# Substitutions in a minibinder against an ArsR family regulator

The binder covered a largely helical surface of an ArsR family transcriptional regulator from the Bacteroidota/Chlorobiota group. Leucines, methionines and other nonpolar residues formed much of this surface, with charged side chains and short stretches of loop among them.

Target sequence: MIIITKTKRSSRNIDAAKLEKMAHILKSISHPLRLEVLELLEEKEPQSVAEIREQIEVEQSLLSHHLTKMKDKGVLDSFREGRNIYYRRAFPEISKIFDCMDKCDIF

Starting minibinder, 91 residues: SMSKRYRAMTIAAGLSLLFSAAAESGLSDEELARLLADTMMDVTSGTGLEDDESVEFIFEFMRERAKDNPRAREILRRMIPLYREARRRAS

In silico complex, binder last:
Amino acid sequence: MIIITKTKRSSRNIDAAKLEKMAHILKSISHPLRLEVLELLEEKEPQSVAEIREQIEVEQSLLSHHLTKMKDKGVLDSFREGRNIYYRRAFPEISKIFDCMDKCDIF
Amino acid sequence: SMSKRYRAMTIAAGLSLLFSAAAESGLSDEELARLLADTMMDVTSGTGLEDDESVEFIFEFMRERAKDNPRAREILRRMIPLYREARRRAS
């Protein structure tokens, strides 16, 4: 007989380091402008700084500041093509936040 | 532009996902409650959601997500006073 004192599934792949990484990601995106950028990229990615600015009325240096911070935190990836810098989401787990929001219609 | 309620929903959803993952971990309820309270401190400050109405909305969202998971309910019960004490000390 196999005696199991703890479920193997409950301990699978969820340790302190992973929880701290998840918390770090959430903290990194917890800014109104950063959340708007993520919403735009969910609809279409990659996008250049110019394309993002057409959809968000924000000063370019402020937008570039946030995009750079999000890249430095590992939330976004960027690449240069010609004179433009393009951004996309670095990993798809961010989309789970927006999926949860969609299912939770506000009144 | 993005409303305060949209920001609150986004943060509440993110905290609820972290919360669900925490309930599956091998850390103690005390350690998890402290991690979540610290995280909530940062995210409410970063999004301008420190007021009582916004905070209560976030807690209610999380309570609904925790209702069918006894461990999650216990972690949330421990987390709320930790957050409120931390907020008081920061003000």
């Amino acid at each position: 007989m196999i005696i199991i004192t703890k479920t193997k599934r409950s301990s699978r792949n969820i340790d302190a380091a992973k929880l701290e990484k998840m918390a770090h990601i959430l903290k990194s995106i917890s800014h109104p402008l950063r959340l708007e950028v993520l919403e735009l990229l969910e609809e279409k990615e990659p996008q250049s700084v110019a394309e993002i600015r057409e959809q968000i009325e924000v000063e370019q240096s402020l937008l570039s500041h946030h995009l750079t911070k999000m890249k430095d935190k590992g939330v976004l990836d960027s690449f240069r093509e010609g004179r433009n810098i393009y951004y996309r989401r670095a990993f798809p787990e961010i989309s789970k936040i927006f999926d949860c929001m969609d299912k939770c219609d506000i009144f | 532009s993005m409303s305060k309620r949209y920001r609150a929903m986004t943060i509440a959803a993110g905290l609820s996902l972290l919360f669900s993952a925490a309930a599956e971990s091998g850390l103690s309820d005390e350690e998890l409650a402290r991690l979540l309270a610290d995280t909530m401190m940062d995210v409410t400050s970063g999004t301008g959601l420190e007021d009582d109405e916004s905070v209560e909305f976030i807690f209610e969202f999380m309570r609904e997500r925790a209702k069918d998971n006894p461990r999650a309910r216990e972690i949330l019960r421990r987390m709320i006073p930790l957050y409120r004490e931390a907020r008081r000390r920061a003000s």

All structures and binding outcomes described here came from computation rather than experiment. Each step made a variant of the current lead, initially the starting design, and was ranked against it.

## The end of helix 1 and nearby contacts

Step 1 made E24R at the end of binder helix 1, where the glutamate only grazed target S10, S11 and I14. The variant was predicted to bind more weakly. It could not be placed reliably on the target. Repulsion from the target's basic N-terminal region is one possible reason.

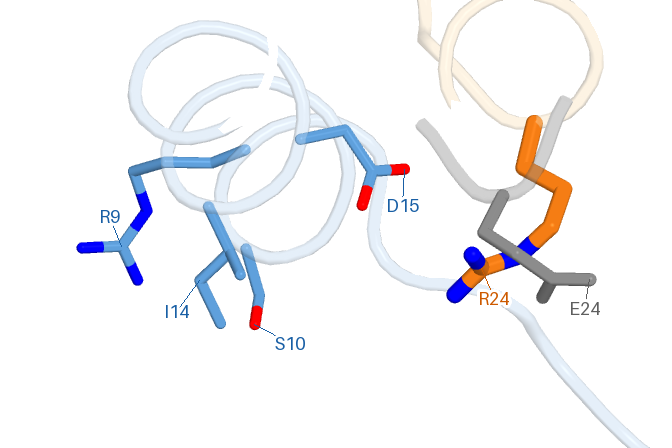
Binder E24R near target R9, S10, I14 and D15, with the old side chain gray, the new one orange and target residues blue. Throughout, dashed lines are the polar contacts of just the one model drawn; some don't hold up in repeat predictions, and the text doesn't count them.

Step 2 combined M2E/A21L/D42N. Binder M2 had rested against target L35 and E36, A21 had met target M22, and D42 had formed a salt bridge with target K27. Predicted affinity fell sharply, and no dependable complex emerged. An acid beside E36, crowding at M22 or loss of the charge pair could each have contributed.

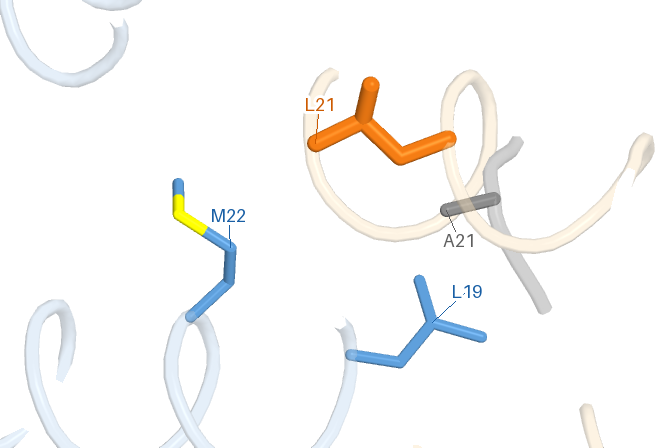
Binder A21L beside target L19 and M22.

Step 3 tested E24H, again replacing the glutamate that skimmed target S10, S11 and I14. It scored far below the current lead, with no well-defined binding position. Both replacements removed a negative charge, suggesting a longer-range electrostatic role, although the sparse contacts did not explain so large a loss.

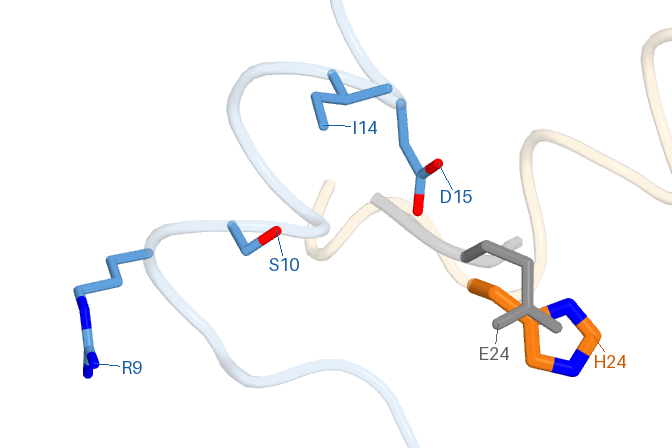
Binder E24H with target R9, S10, I14 and D15.

## The target's S30 loop and flanking helices

Step 4 introduced T47A in binder helix 2, where the threonine lay against target S30. The modelled interface improved greatly, and this variant became the current lead. A47 kept the contact and added a hydrogen bond between its backbone and that of S30. Binder Y6, I11 and L17 also gained contacts with target L38, L35 and C100, respectively. The smaller side chain probably let the two backbones approach more closely.

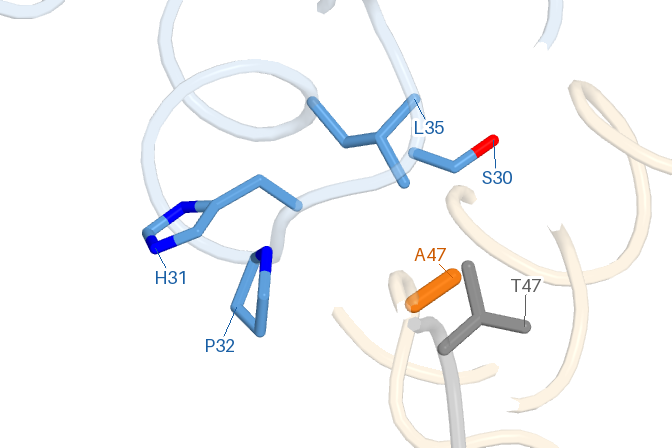
Binder T47A beside target S30, H31, P32 and L35.

Step 5 made L15E/L17N/R65V. Binder L15 had contacted target L26, L17 had lain against K96, I97 and C100, and R65 had reached C104. The variant was predicted to bind far worse, and its placement was uncertain. Putting polar groups where two leucines had covered the target was a plausible cause, though no substitution was tested alone.

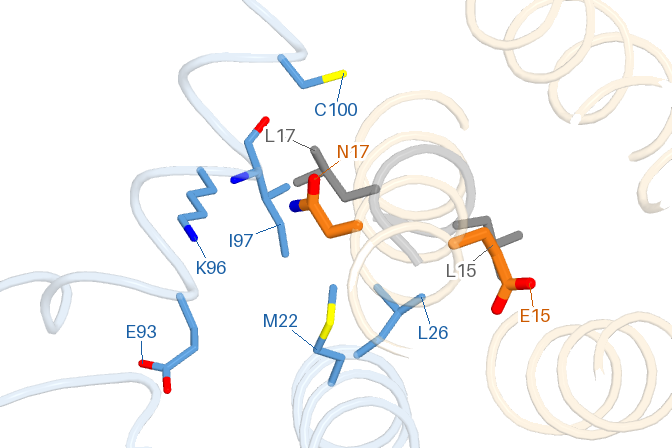
Binder L17N and L15E, overlaid on the earlier design's pose, with target M22, L26, K96, I97 and C100.

Step 6 made R34L at a helix 2 position with no persistent target contact. Predicted affinity was essentially unchanged, and the substitution was not kept. The leucine also stayed clear of the target. Elsewhere, binder D38 gained a salt bridge with target K27, while contacts with target L38 and C104 were lost.

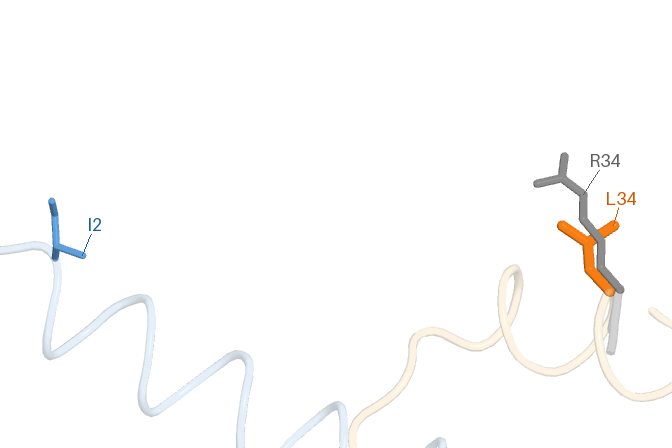
Binder R34L with target I2.

Step 7 combined R7I/G14R/E60Y. Binder R7 had leaned on target P32 and L35, G14 had lightly touched L26 and I97, and E60 had no consistent partner. The modelled interface deteriorated severely, leaving no trustworthy arrangement of the chains. Position 14 faced nonpolar residues that probably could not accommodate arginine, but the other substitutions may have shared the blame.

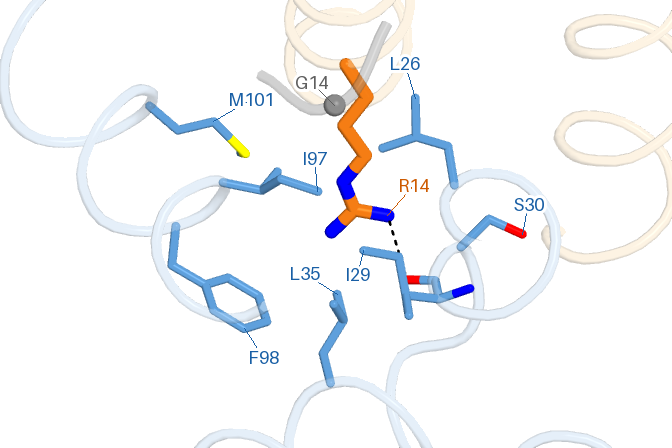
Binder G14R among target L26, I29, L35, I97, F98 and M101.

Step 8 placed three glutamates in helix 2 through R34E/D42E/G46E. Binder R34 had no lasting contact, D42 paired with target K27, and G46 brushed S30, H31 and P32. The variant scored below the current lead. E34 remained free, E42 preserved the salt bridge and E46 met S30, but binder A47 lost its packing against that serine. Glutamate at position 46 may have disturbed the close fit, although its effect was not isolated.

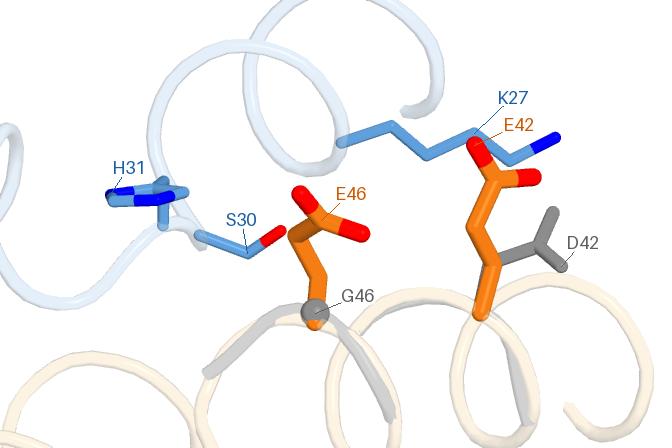
Binder G46E and D42E beside target K27, S30 and H31.

## The patch around target L35 and M101

Step 9 made T10M/A21Y/T39E. Binder T10 had touched target L35 and M101, A21 had met M22, and T39 had lain against A23 and K27. Predicted affinity fell. M10 additionally reached target I97 and F98, and Y21 added K18 and E93, whereas E39 made only glancing contacts. Looser packing at position 39 or excess bulk at position 21 may have outweighed the gains.

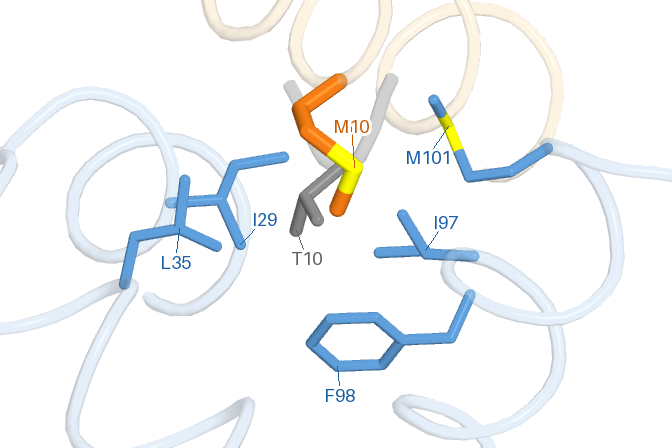
Binder T10M with target I29, L35, I97, F98 and M101.

Step 10 changed only the threonine facing target L35 and M101, through T10F. This variant was predicted to bind more tightly and became the current lead. F10 retained both neighbours and added target I29, I97 and F98, suggesting that it filled a nonpolar hollow that threonine had left partly empty. Binder M2 and D38 gained interactions, while Y6 and I11 lost some.

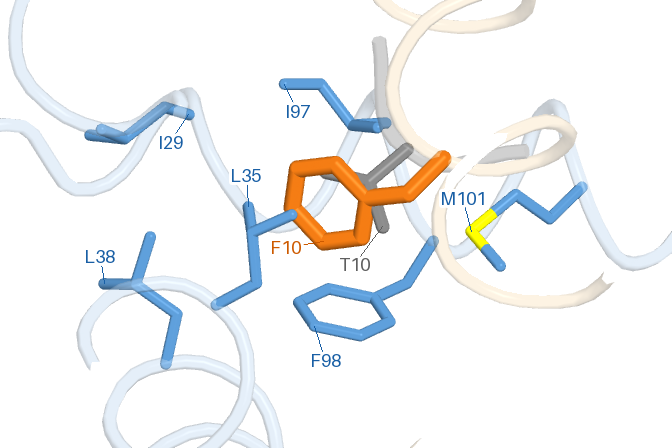
Binder T10F among target I29, L35, L38, I97, F98 and M101.

Step 11 combined F10M/T39V/R65M. Binder F10 had occupied that hollow, T39 had contacted target A23 and K27, and R65 had touched C100. Predicted affinity rose, and all three substitutions were carried forward. M10 met target L35, F98 and M101, V39 rested against K27, and M65 spanned C100 and C104. Binder I11 and A13 gained contacts with target L35 and I97, respectively, although D38 lost its salt bridge. A flexible methionine and two less polar side chains may have settled better together, but none could be credited individually.

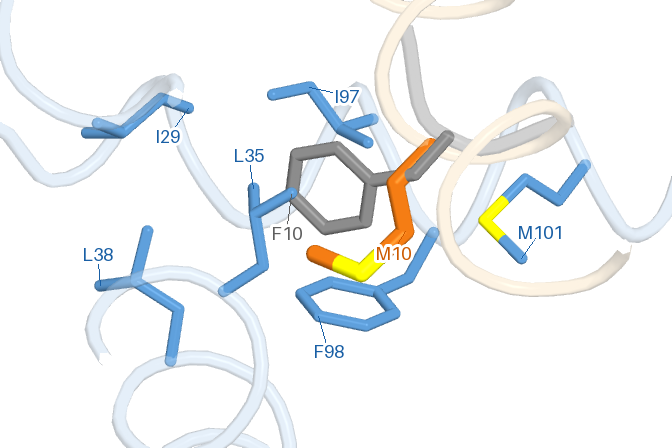
Binder F10M with target I29, L35, L38, I97, F98 and M101.

Step 12 used I11V to shorten a side chain lying against target S30 and L35. The variant scored about level with the current lead, so isoleucine stayed. Valine only skimmed those residues, and binder L17 lost contact with target C100. The extra carbon of isoleucine apparently contributed little.

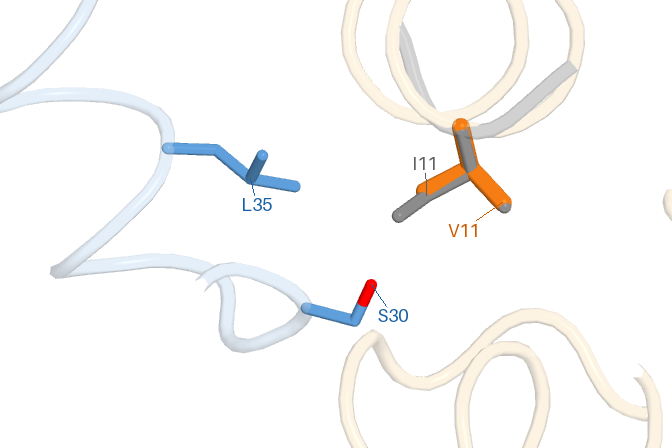
Binder I11V beside target S30 and L35.

## Helix 2 and the binder's N-terminus

Step 13 made G46N, where glycine had marginal contact with target S30, H31 and P32. Predicted binding hardly changed, and the current lead was retained. N46 rested against S30 and hydrogen-bonded to it, but binder A47 lost its packing there, L18 lost contact with target L19, and Y6 lost a hydrogen bond to target E39. These changes may have cancelled out.

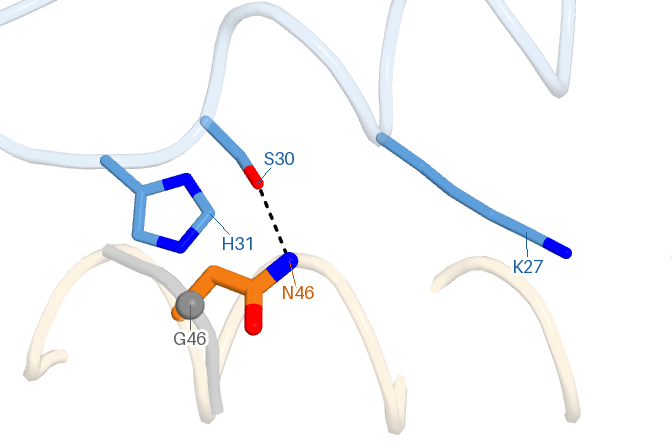
Binder G46N near target K27, S30 and H31.

Step 14 tested M2L. The methionine had contacted target L35, E36 and E39, with a backbone hydrogen bond to E36. Predicted affinity held steady, and leucine was not adopted. L2 covered the same residues and binder S1 made a backbone hydrogen bond to E36, while binder E31 lost its salt bridge with target R12. Either nonpolar side chain seemed adequate here.

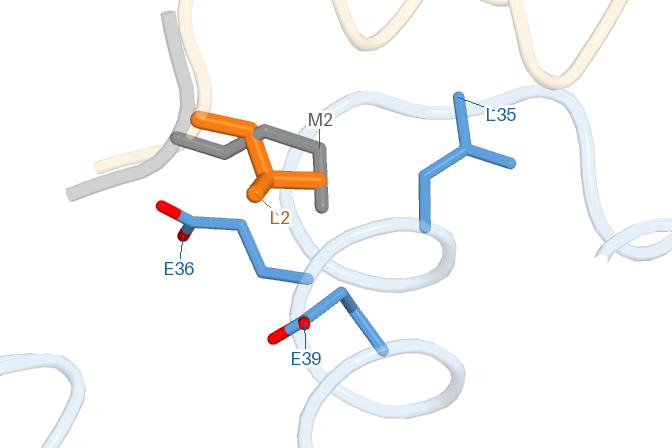
Binder M2L with target L35, E36 and E39.

Step 15 introduced V39Y at the valine resting against target K27. The variant was predicted to bind much more weakly, and no reliable bound geometry was obtained. Threonine and valine had both served in leads, whereas glutamate had appeared in a lower-scoring combination. The site therefore probably suited a compact, β-branched side chain.

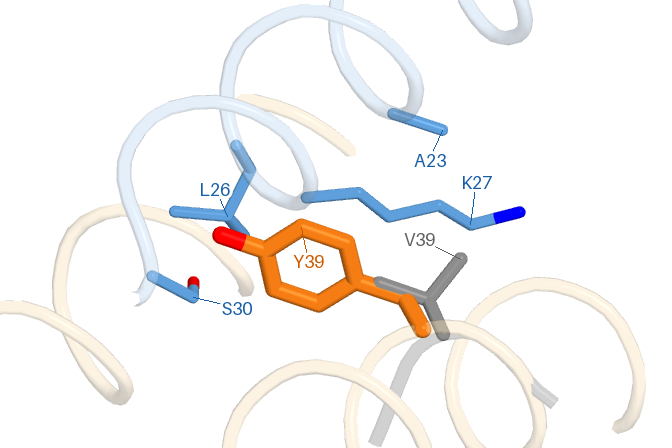
Binder V39Y, overlaid on the earlier design's pose, with target A23, L26, K27 and S30.

## Helix 3 and the target's C-terminus

Step 16 made E64W, replacing a glutamate that contacted target C104 and I106. The modelled interface was about as good as before, and the current lead stood. W64 kept both contacts and reached target F107, while binder L17 lost contact with C100. Extra coverage of a possibly mobile tail appeared to offer little.

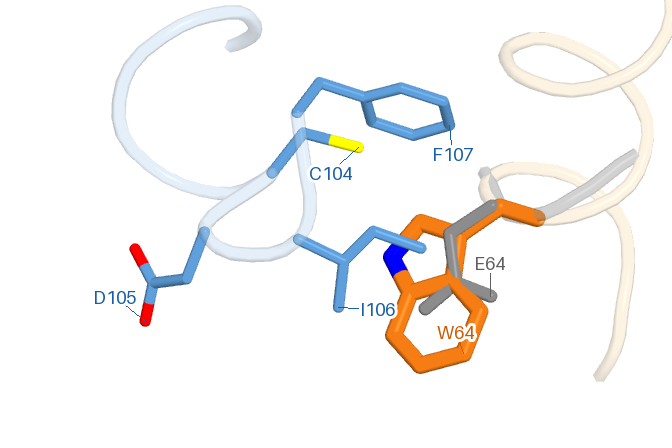
Binder E64W beside target C104, D105, I106 and F107.

Step 17 made M65H at the methionine spanning target C100 and C104. It scored much the same as the current lead and was not carried forward. H65 retained only C100, and binder L18 lost contact with target L19. This suggested that methionine was not essential at position 65.

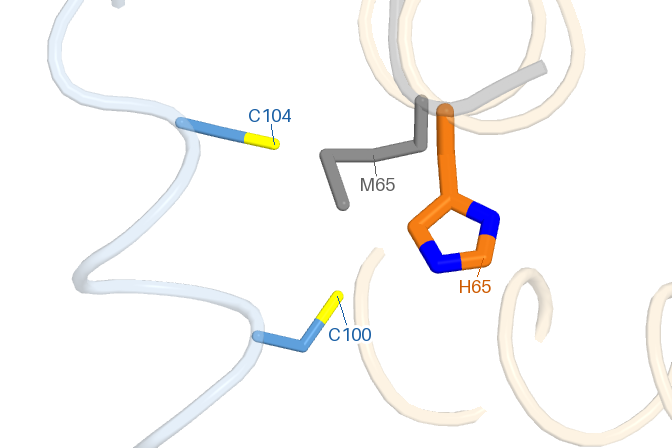
Binder M65H near target C100 and C104.

## The whole interface

The best design overall came from step 11 and carried T10M/T39V/T47A/R65M. It scored far above the starting design, and its interface was predicted with confidence.

Final sequence: SMSKRYRAMMIAAGLSLLFSAAAESGLSDEELARLLADVMMDVTSGAGLEDDESVEFIFEFMREMAKDNPRAREILRRMIPLYREARRRAS

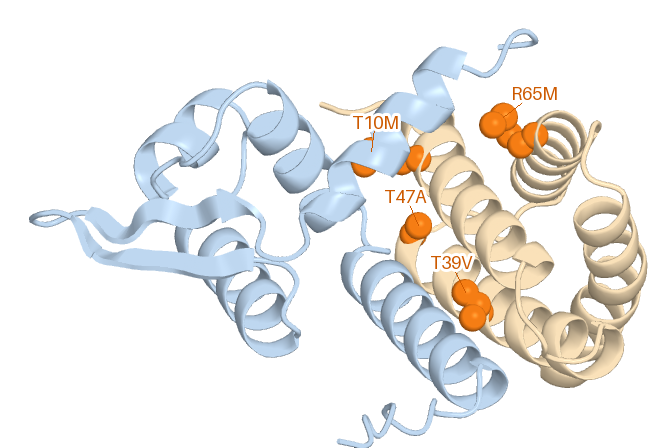
The final complex, with the target pale blue, the binder pale orange and side chains that differ from the start as orange spheres.

The predictions favored a nonpolar face on binder helix 1, with phenylalanine or methionine at position 10 against target L35, F98 and M101. Leucines at binder positions 15, 17 and 18 extended that face over target L26, I97 and M22. On helix 2, they favored alanine at position 47, allowing a backbone hydrogen bond with target S30, and a compact residue at position 39. Every lead also kept an acid at position 42 paired with target K27. Helix 3 covered the target's C-terminus and tolerated the single substitutions tried at positions 64 and 65.

The clearest changes to avoid were tyrosine at binder position 39 and replacement of E24 by arginine or histidine. On the weaker evidence of combined substitutions, the predictions also disfavored polar residues at positions 15 and 17 and bulky ones at positions 14 and 21.